User: The target is a peptide-methionine (R)-S-oxide reductase from Ascomycota: MAFPIKKSPEEWKRILCPDRYKILRKKNTEPPGSGEYDSHYPLYGFYICAGCKFPLYKAETKFKSGCGWPSFYQSIENSVKRIPDLSGGRIRTEIVCSQCGGHLGHVFKGEGFNVPTDERHCVNSLSILYKNIKD

The starting binder is a nanobody: QVQLVEYGGGSVQAGGYLRLSCVASGSIRNFILLGWYRQAPGKERELVASIIDRTTFLYADSVKGRFTISRDNAKNTVYLQMNSLKPEDTAVYYCAAVRISKNAKMYWGQGTQVTVSS

Computed backbone of the complex, before any changes:
Amino acid sequence: MAFPIKKSPEEWKRILCPDRYKILRKKNTEPPGSGEYDSHYPLYGFYICAGCKFPLYKAETKFKSGCGWPSFYQSIENSVKRIPDLSGGRIRTEIVCSQCGGHLGHVFKGEGFNVPTDERHCVNSLSILYKNIKD
Amino acid sequence: QVQLVEYGGGSVQAGGYLRLSCVASGSIRNFILLGWYRQAPGKERELVASIIDRTTFLYADSVKGRFTISRDNAKNTVYLQMNSLKPEDTAVYYCAAVRISKNAKMYWGQGTQVTVSS
């Protein structure tokens, strides 16, 4: 899969701190409940890709799931790509930044949360940055 | 709905220059991202340059030092100054934007052809 922003692993290591590099480029998952944004619910603003800064989620789509990671019910249109993930002996859907391919987490459907899309984008805090921008 | 229209494409010899303009149908003050992408025949679309959150500038490695993105909010226009053009810069260039709005999404222009002959 080709992405509009391509950088070598060495360049990603120079611009990302090691913890973010492991999540975004090596597809690690931060421990549940550990992330800066796990309990973060601003009234407005955006979360952008921590790697390439592309806007991914509006603050208004973030909801309380109780699962230990930031949860969003909808991404900004075309900001996130979905990739089948068969690793770990389970069938899941990986979500990545559409621009740089940075690993964000996984999306789950049909869980019955009271949200408009019946989806949960389960996103690592280390994959995103909050930007305090009003409409 | 936002309309983006690119201007300034054309043919030029290697070493030459072009300036692209992208005119938006509304105010560009409310965009979190303004950018230029390009797509050469048989290749995937790639980022050329972007302005993010009004203050962060990103460039593809292949154009650093040669291309400059800028904006004029009063004219609702984004520019791409392309200097020291190379045949490898030949592509259709697209303006792109993400608006700060209730239904934020990525908008694309129709594209303008840039051809650089050796």

Where do they meet?

Expert: With each chain numbered sequentially, not by an antibody scheme, the binder's CDR loops cover target F46, F54, P55, I76 and I133, along with the charged K53, K58, E77 and K131. Its framework meets target A2, P4, I5 and Q99. All structures and outcomes here are model predictions, untested by experiment.

User: Would M106K, in CDR3, be expected to raise or lower binding relative to the start?

Expert: Lower it, most likely, and by a lot. Binder M106 rests against target F54, and with lysine the model finds no reliable pose. A charge probably suits that aromatic surface poorly. The starting sequence remains the working design.

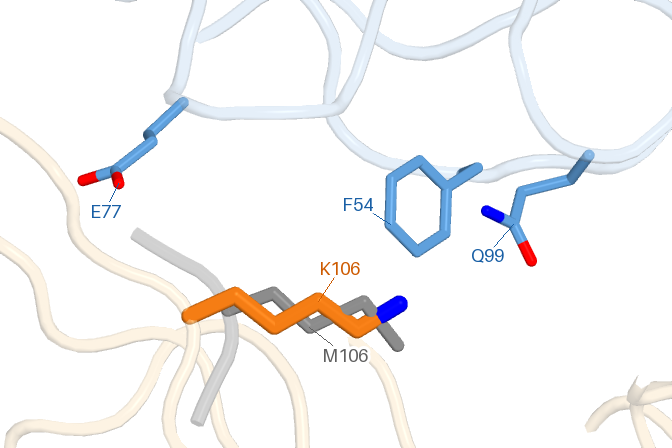
M106K near target F54, E77 and Q99, with the old side chain gray, the new one orange and target residues blue. These views use one predicted model apiece and draw its polar contacts as dashes; the description keeps to bonds found in a majority of the models.

User: True or false: with V98I in CDR3, predicted binding falls below that of the working design.

Expert: False; it is predicted to bind better. Valine touches target P55, while isoleucine also reaches F54, so the extra carbon seems to fill hydrophobic space. This mutant becomes the working design.

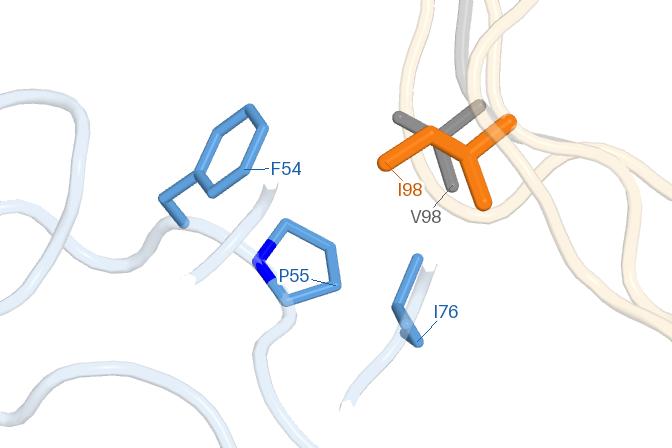
V98I beside target F54, P55 and I76.

User: After A104V in CDR3, is the binder predicted to attach better?

Expert: No, it is expected to attach less well. Alanine only grazes target F46, K58, I76 and E77, whereas valine sits against the first three. The closer contact does not explain the loss, and alanine stays.

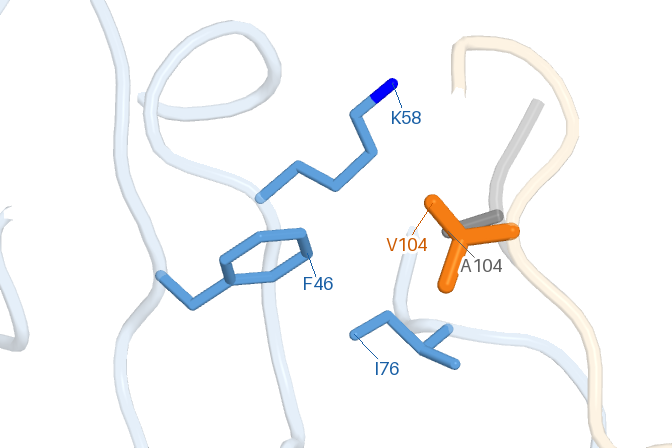
A104V with target F46, K58 and I76.

User: Is K105R, in CDR3, neutral for predicted binding?

Expert: Yes, about neutral in the model. Both side chains lie against target E77. Arginine adds a salt bridge to it, perhaps worth little in competition with water. The replacement is not kept.

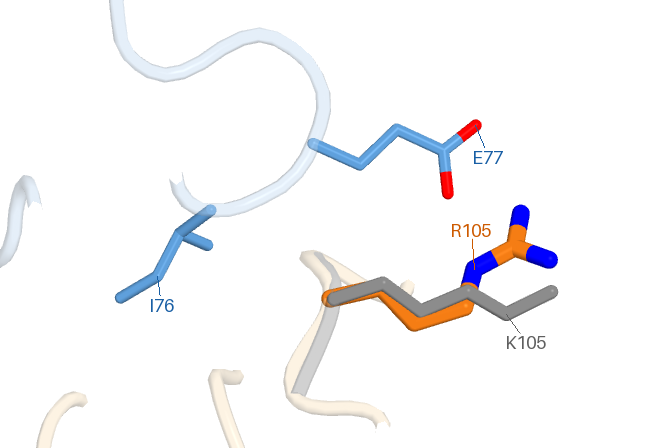
K105R near target I76 and E77.

User: Would M106F be expected to raise or lower binding?

Expert: Lower it, most likely. Phenylalanine still meets target F54, but binder L47 no longer nestles against target P4. The rigid ring may seat the binder less comfortably than flexible methionine, which stays.

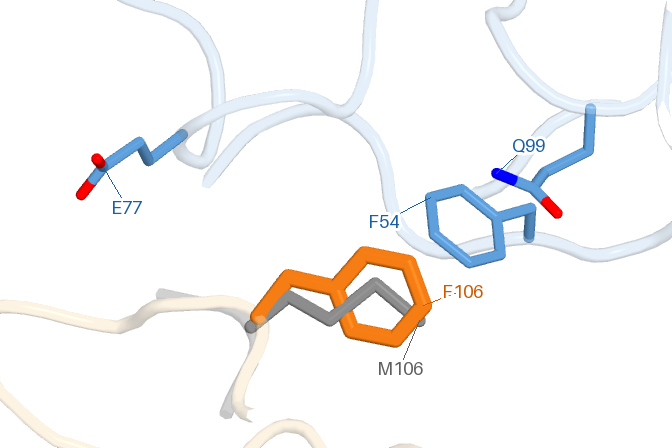
M106F with target F54, E77 and Q99.

User: True or false: with A104P, modelled binding falls short of the working design's.

Expert: False; predicted binding is far better. Proline turns alanine's glancing touches into firm contact with target F46, K58 and I76, though binder Y37 loses its packing against target Q99. Valine reaches the same residues without benefit, so proline's ring shape or its stiffening of the loop is the likelier cause. A104P joins the working design.

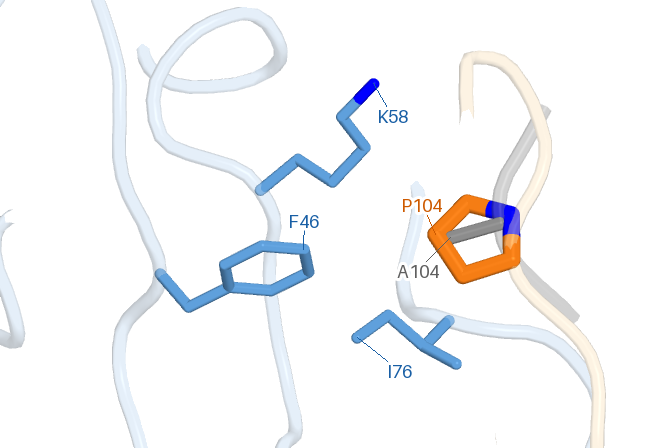
A104P beside target F46, K58 and I76.

User: Does the model have the binder attaching better after F57I in CDR2?

Expert: No, it predicts about the same binding. Neither side chain keeps a steady hold on the target. Binder D53 gains contact with target K131, to no evident advantage, and the mutant is set aside.

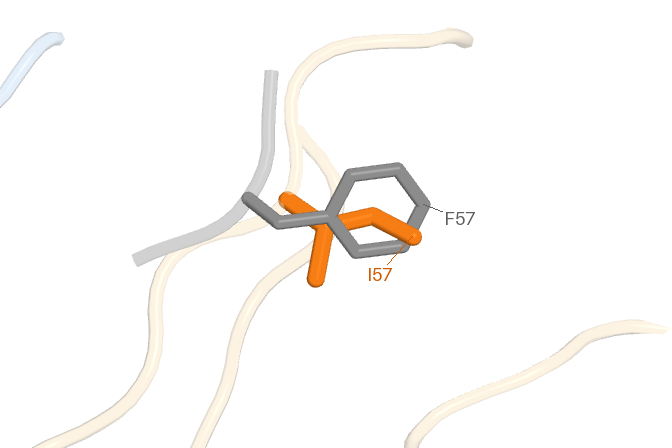
F57I, with no target residue close enough to be drawn.

User: Is the CDR2 pair I52D/L58N neutral for predicted binding?

Expert: No, it is predicted to be very detrimental. Binder I52 lies against target K53 and binder L58 against target C52, but the mutant cannot be placed with confidence. Losing nonpolar contact may be the cause, though neither replacement can be blamed alone. Both are dropped.

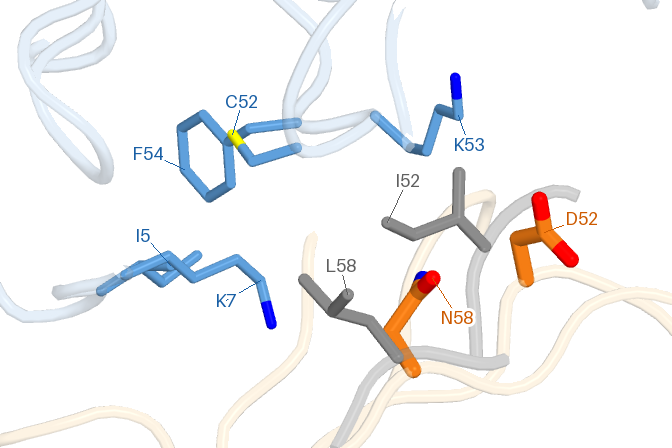
I52D/L58N laid onto the earlier design's pose, near target I5, K7, C52, K53 and F54.

User: Should L33R, in CDR1, raise or lower predicted binding?

Expert: Lower it sharply, most likely. Leucine covers target F54 and P55, while arginine leaves no convincing pose. That patch probably offers nothing to compensate a buried charge, so leucine stays.

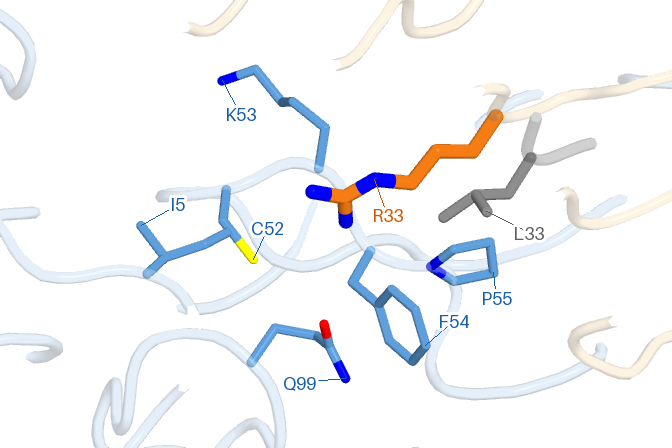
L33R near target K53, F54 and P55.

User: True or false: with I98F, the binder is no longer expected to bind as well.

Expert: True, predicted binding is far worse. Isoleucine fits against target F54 and P55, but phenylalanine yields no dependable pose. The space seems to take one carbon more than valine, yet not an aromatic ring. Isoleucine is retained.

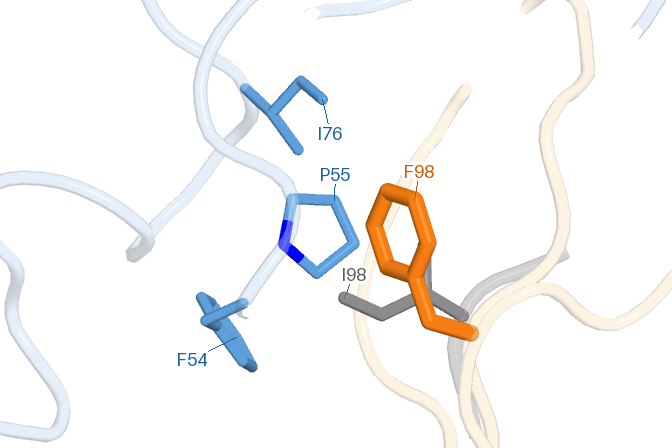
I98F with target F54, P55 and I76.

User: After D53I/I98D, in CDR2 and CDR3, is attachment predicted to improve?

Expert: No, it is expected to be much weaker. Binder residue 53 trades target I133 for F46 and K131, while residue 98 leaves target F54 and P55 for a salt bridge with K58. The pose shifts: binder I52 now meets target F54 and P55, and binder Y37 loses target P4 and its hydrogen bond to Q99. A charge at hydrophobic position 98 is a plausible cause, but is not isolated. Neither replacement is kept.

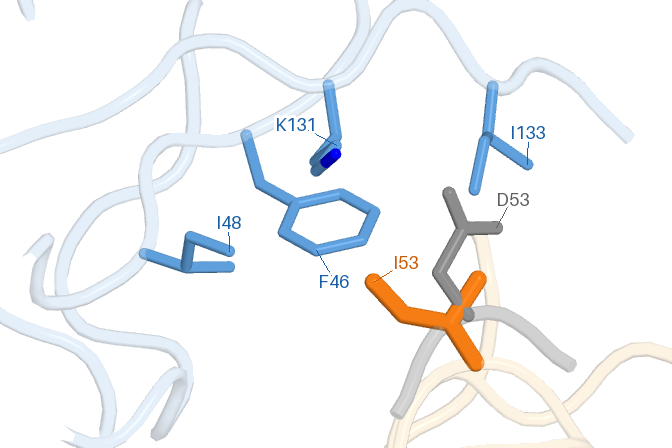
D53I near target F46, I48, K131 and I133.

User: Is I52V a neutral change in the model?

Expert: Yes, predicted binding is about level. Valine preserves the contact with target K53 and adds target I48, suggesting that a smaller branched side chain suffices. The working design keeps isoleucine.

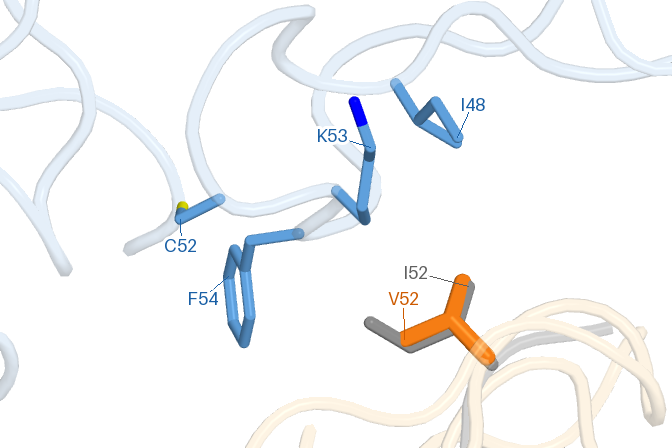
I52V beside target I48, C52, K53 and F54.

User: Would I100Y, in CDR3, be expected to raise or lower binding?

Expert: Neither; it would likely leave binding about unchanged. Tyrosine keeps target F46 and I133, exchanges D135 for G45 and K58, and hydrogen-bonds to target E60 and the G45 backbone. However, binder I32 and D53 lose target I133, and binder P104 loses target F46. The gains and losses may cancel, and isoleucine stays.

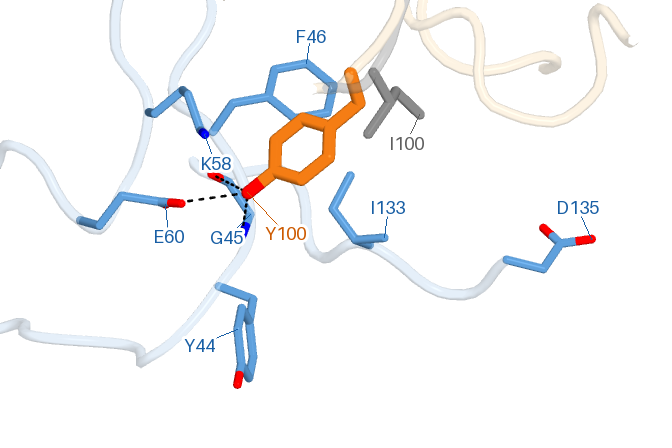
I100Y among target G45, F46, K58, E60, I133 and D135.

User: True or false: D53Y/I100M leaves predicted binding below the working design's.

Expert: True, it is predicted to bind less well. Binder residue 53 adds target F46 and K131 to its I133 contact, while residue 100 keeps target F46 and D135 but swaps I133 for K58. Binder I32 and P104 again lose target I133 and F46, respectively. Those losses also accompany the neutral I100Y, so the contacts do not settle the cause. The pair is dropped.

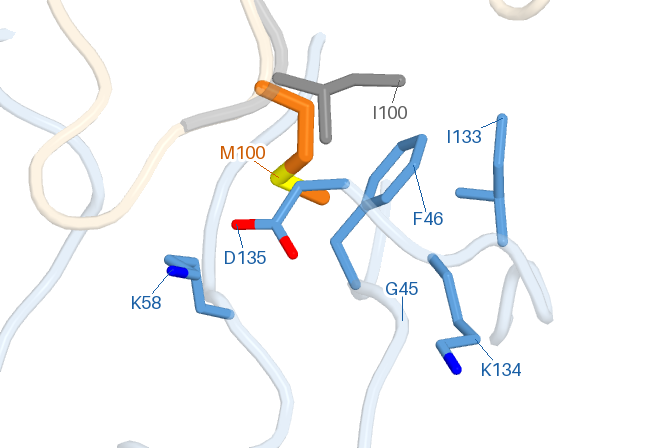
I100M near target F46, K58, I133 and D135.

User: Is the binder expected to attach better after I32F/P104R, in CDR1 and CDR3?

Expert: No, predicted attachment is far poorer. Binder F32 retains target F46, P55 and I133 and adds I48 and K131. Binder R104 abandons target F46, K58 and I76 for T61 and Q74, hydrogen-bonding to the latter. The binder shifts, and its framework residues Y37 and E44 lose contacts. Removing proline may be costly, but crowding at position 32 could contribute too. Neither is carried forward.

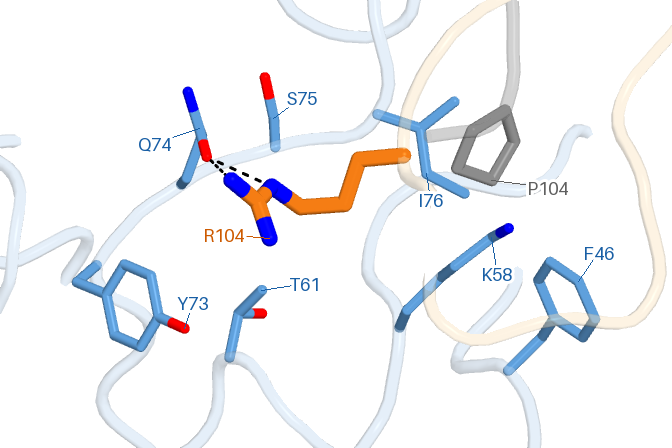
P104R with target F46, K58, T61, Q74 and I76.

User: Is I52R neutral as far as predicted binding goes?

Expert: No, the model finds it highly detrimental. Arginine still touches target K53 and adds a hydrogen bond to the target C52 backbone. Yet binder S101 loses its backbone hydrogen bond to target K58, and binder K105 loses target E77. A long positive side chain beside a lysine may unsettle the wider interface. Isoleucine remains.

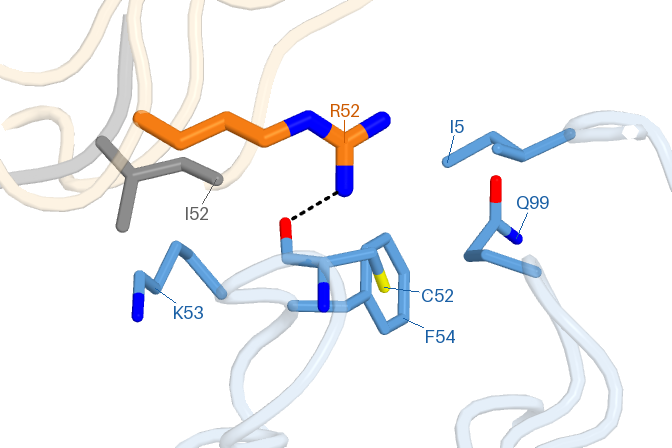
I52R near target C52, K53 and F54.

User: Would N30R/L58V, in CDR1 and CDR2, be expected to raise or lower binding?

Expert: Raise it, most likely. Binder N30 has no lasting target contact, whereas the longer arginine hydrogen-bonds to the backbone of target K134. Binder residue 58 moves from target C52 to K53. Either replacement or both could supply the gain, and both enter the working design.

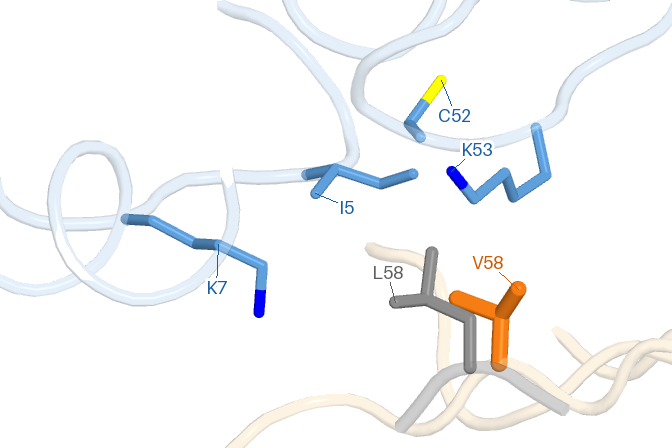
L58V beside target I5, K7, C52 and K53.

User: True or false: with T56E/I98L, in CDR2 and CDR3, predicted binding no longer matches the working design's.

Expert: False; it is predicted to bind about as well. Binder residue 56 keeps target K53 and gains a salt bridge with target K131. Residue 98 keeps target P55 but trades F54 for I76, while binder L33 loses target P55 and binder K105 loses target E77. The replacements may each be neutral or may offset one another. Neither is adopted.

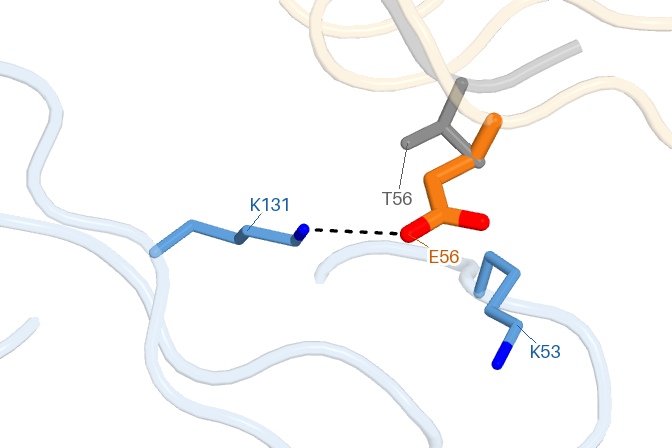
T56E with target K53 and K131.

User: Which design comes out best overall?

Expert: The one carrying N30R/L58V/V98I/A104P, with a confidently modelled interface and predicted binding far better than at the start: QVQLVEYGGGSVQAGGYLRLSCVASGSIRRFILLGWYRQAPGKERELVASIIDRTTFVYADSVKGRFTISRDNAKNTVYLQMNSLKPEDTAVYYCAAIRISKNPKMYWGQGTQVTVSS

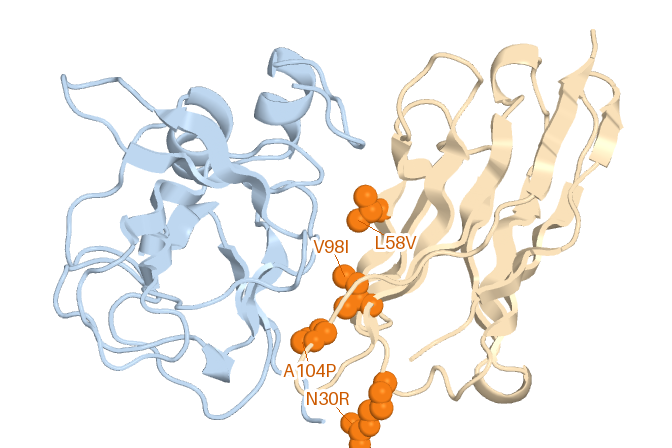
The whole final complex, with the target pale blue, the binder pale orange and the side chains that differ from the start as orange spheres.

User: What does this target want from a binder?

Expert: The predictions favor closely fitted nonpolar side chains over target F54 and P55: leucine at binder position 33, isoleucine at 98 and methionine at 106. They strongly favor proline at 104, against target F46, K58 and I76. Binder position 52 suits isoleucine or valine beside target K53, position 100 tolerates isoleucine or tyrosine, and R30 with V58 is favored as a pair.

Around these, binder I32 covers target P55 and I133, and the backbones of binder S101 and K102 hydrogen-bond to target K58. Framework Y37 and L47 hydrogen-bond to target Q99 and P4, respectively. None of these positions is varied alone, so their importance is an inference.

The predictions argue against positive charge at binder 33, 52 or 106, phenylalanine at 98 or 106, and valine at 104. Aspartate at 52 or 98 is also suspect, though seen only in double mutants. Extra salt bridges or hydrogen bonds do not reliably improve predicted binding, so preserving the nonpolar fit comes first.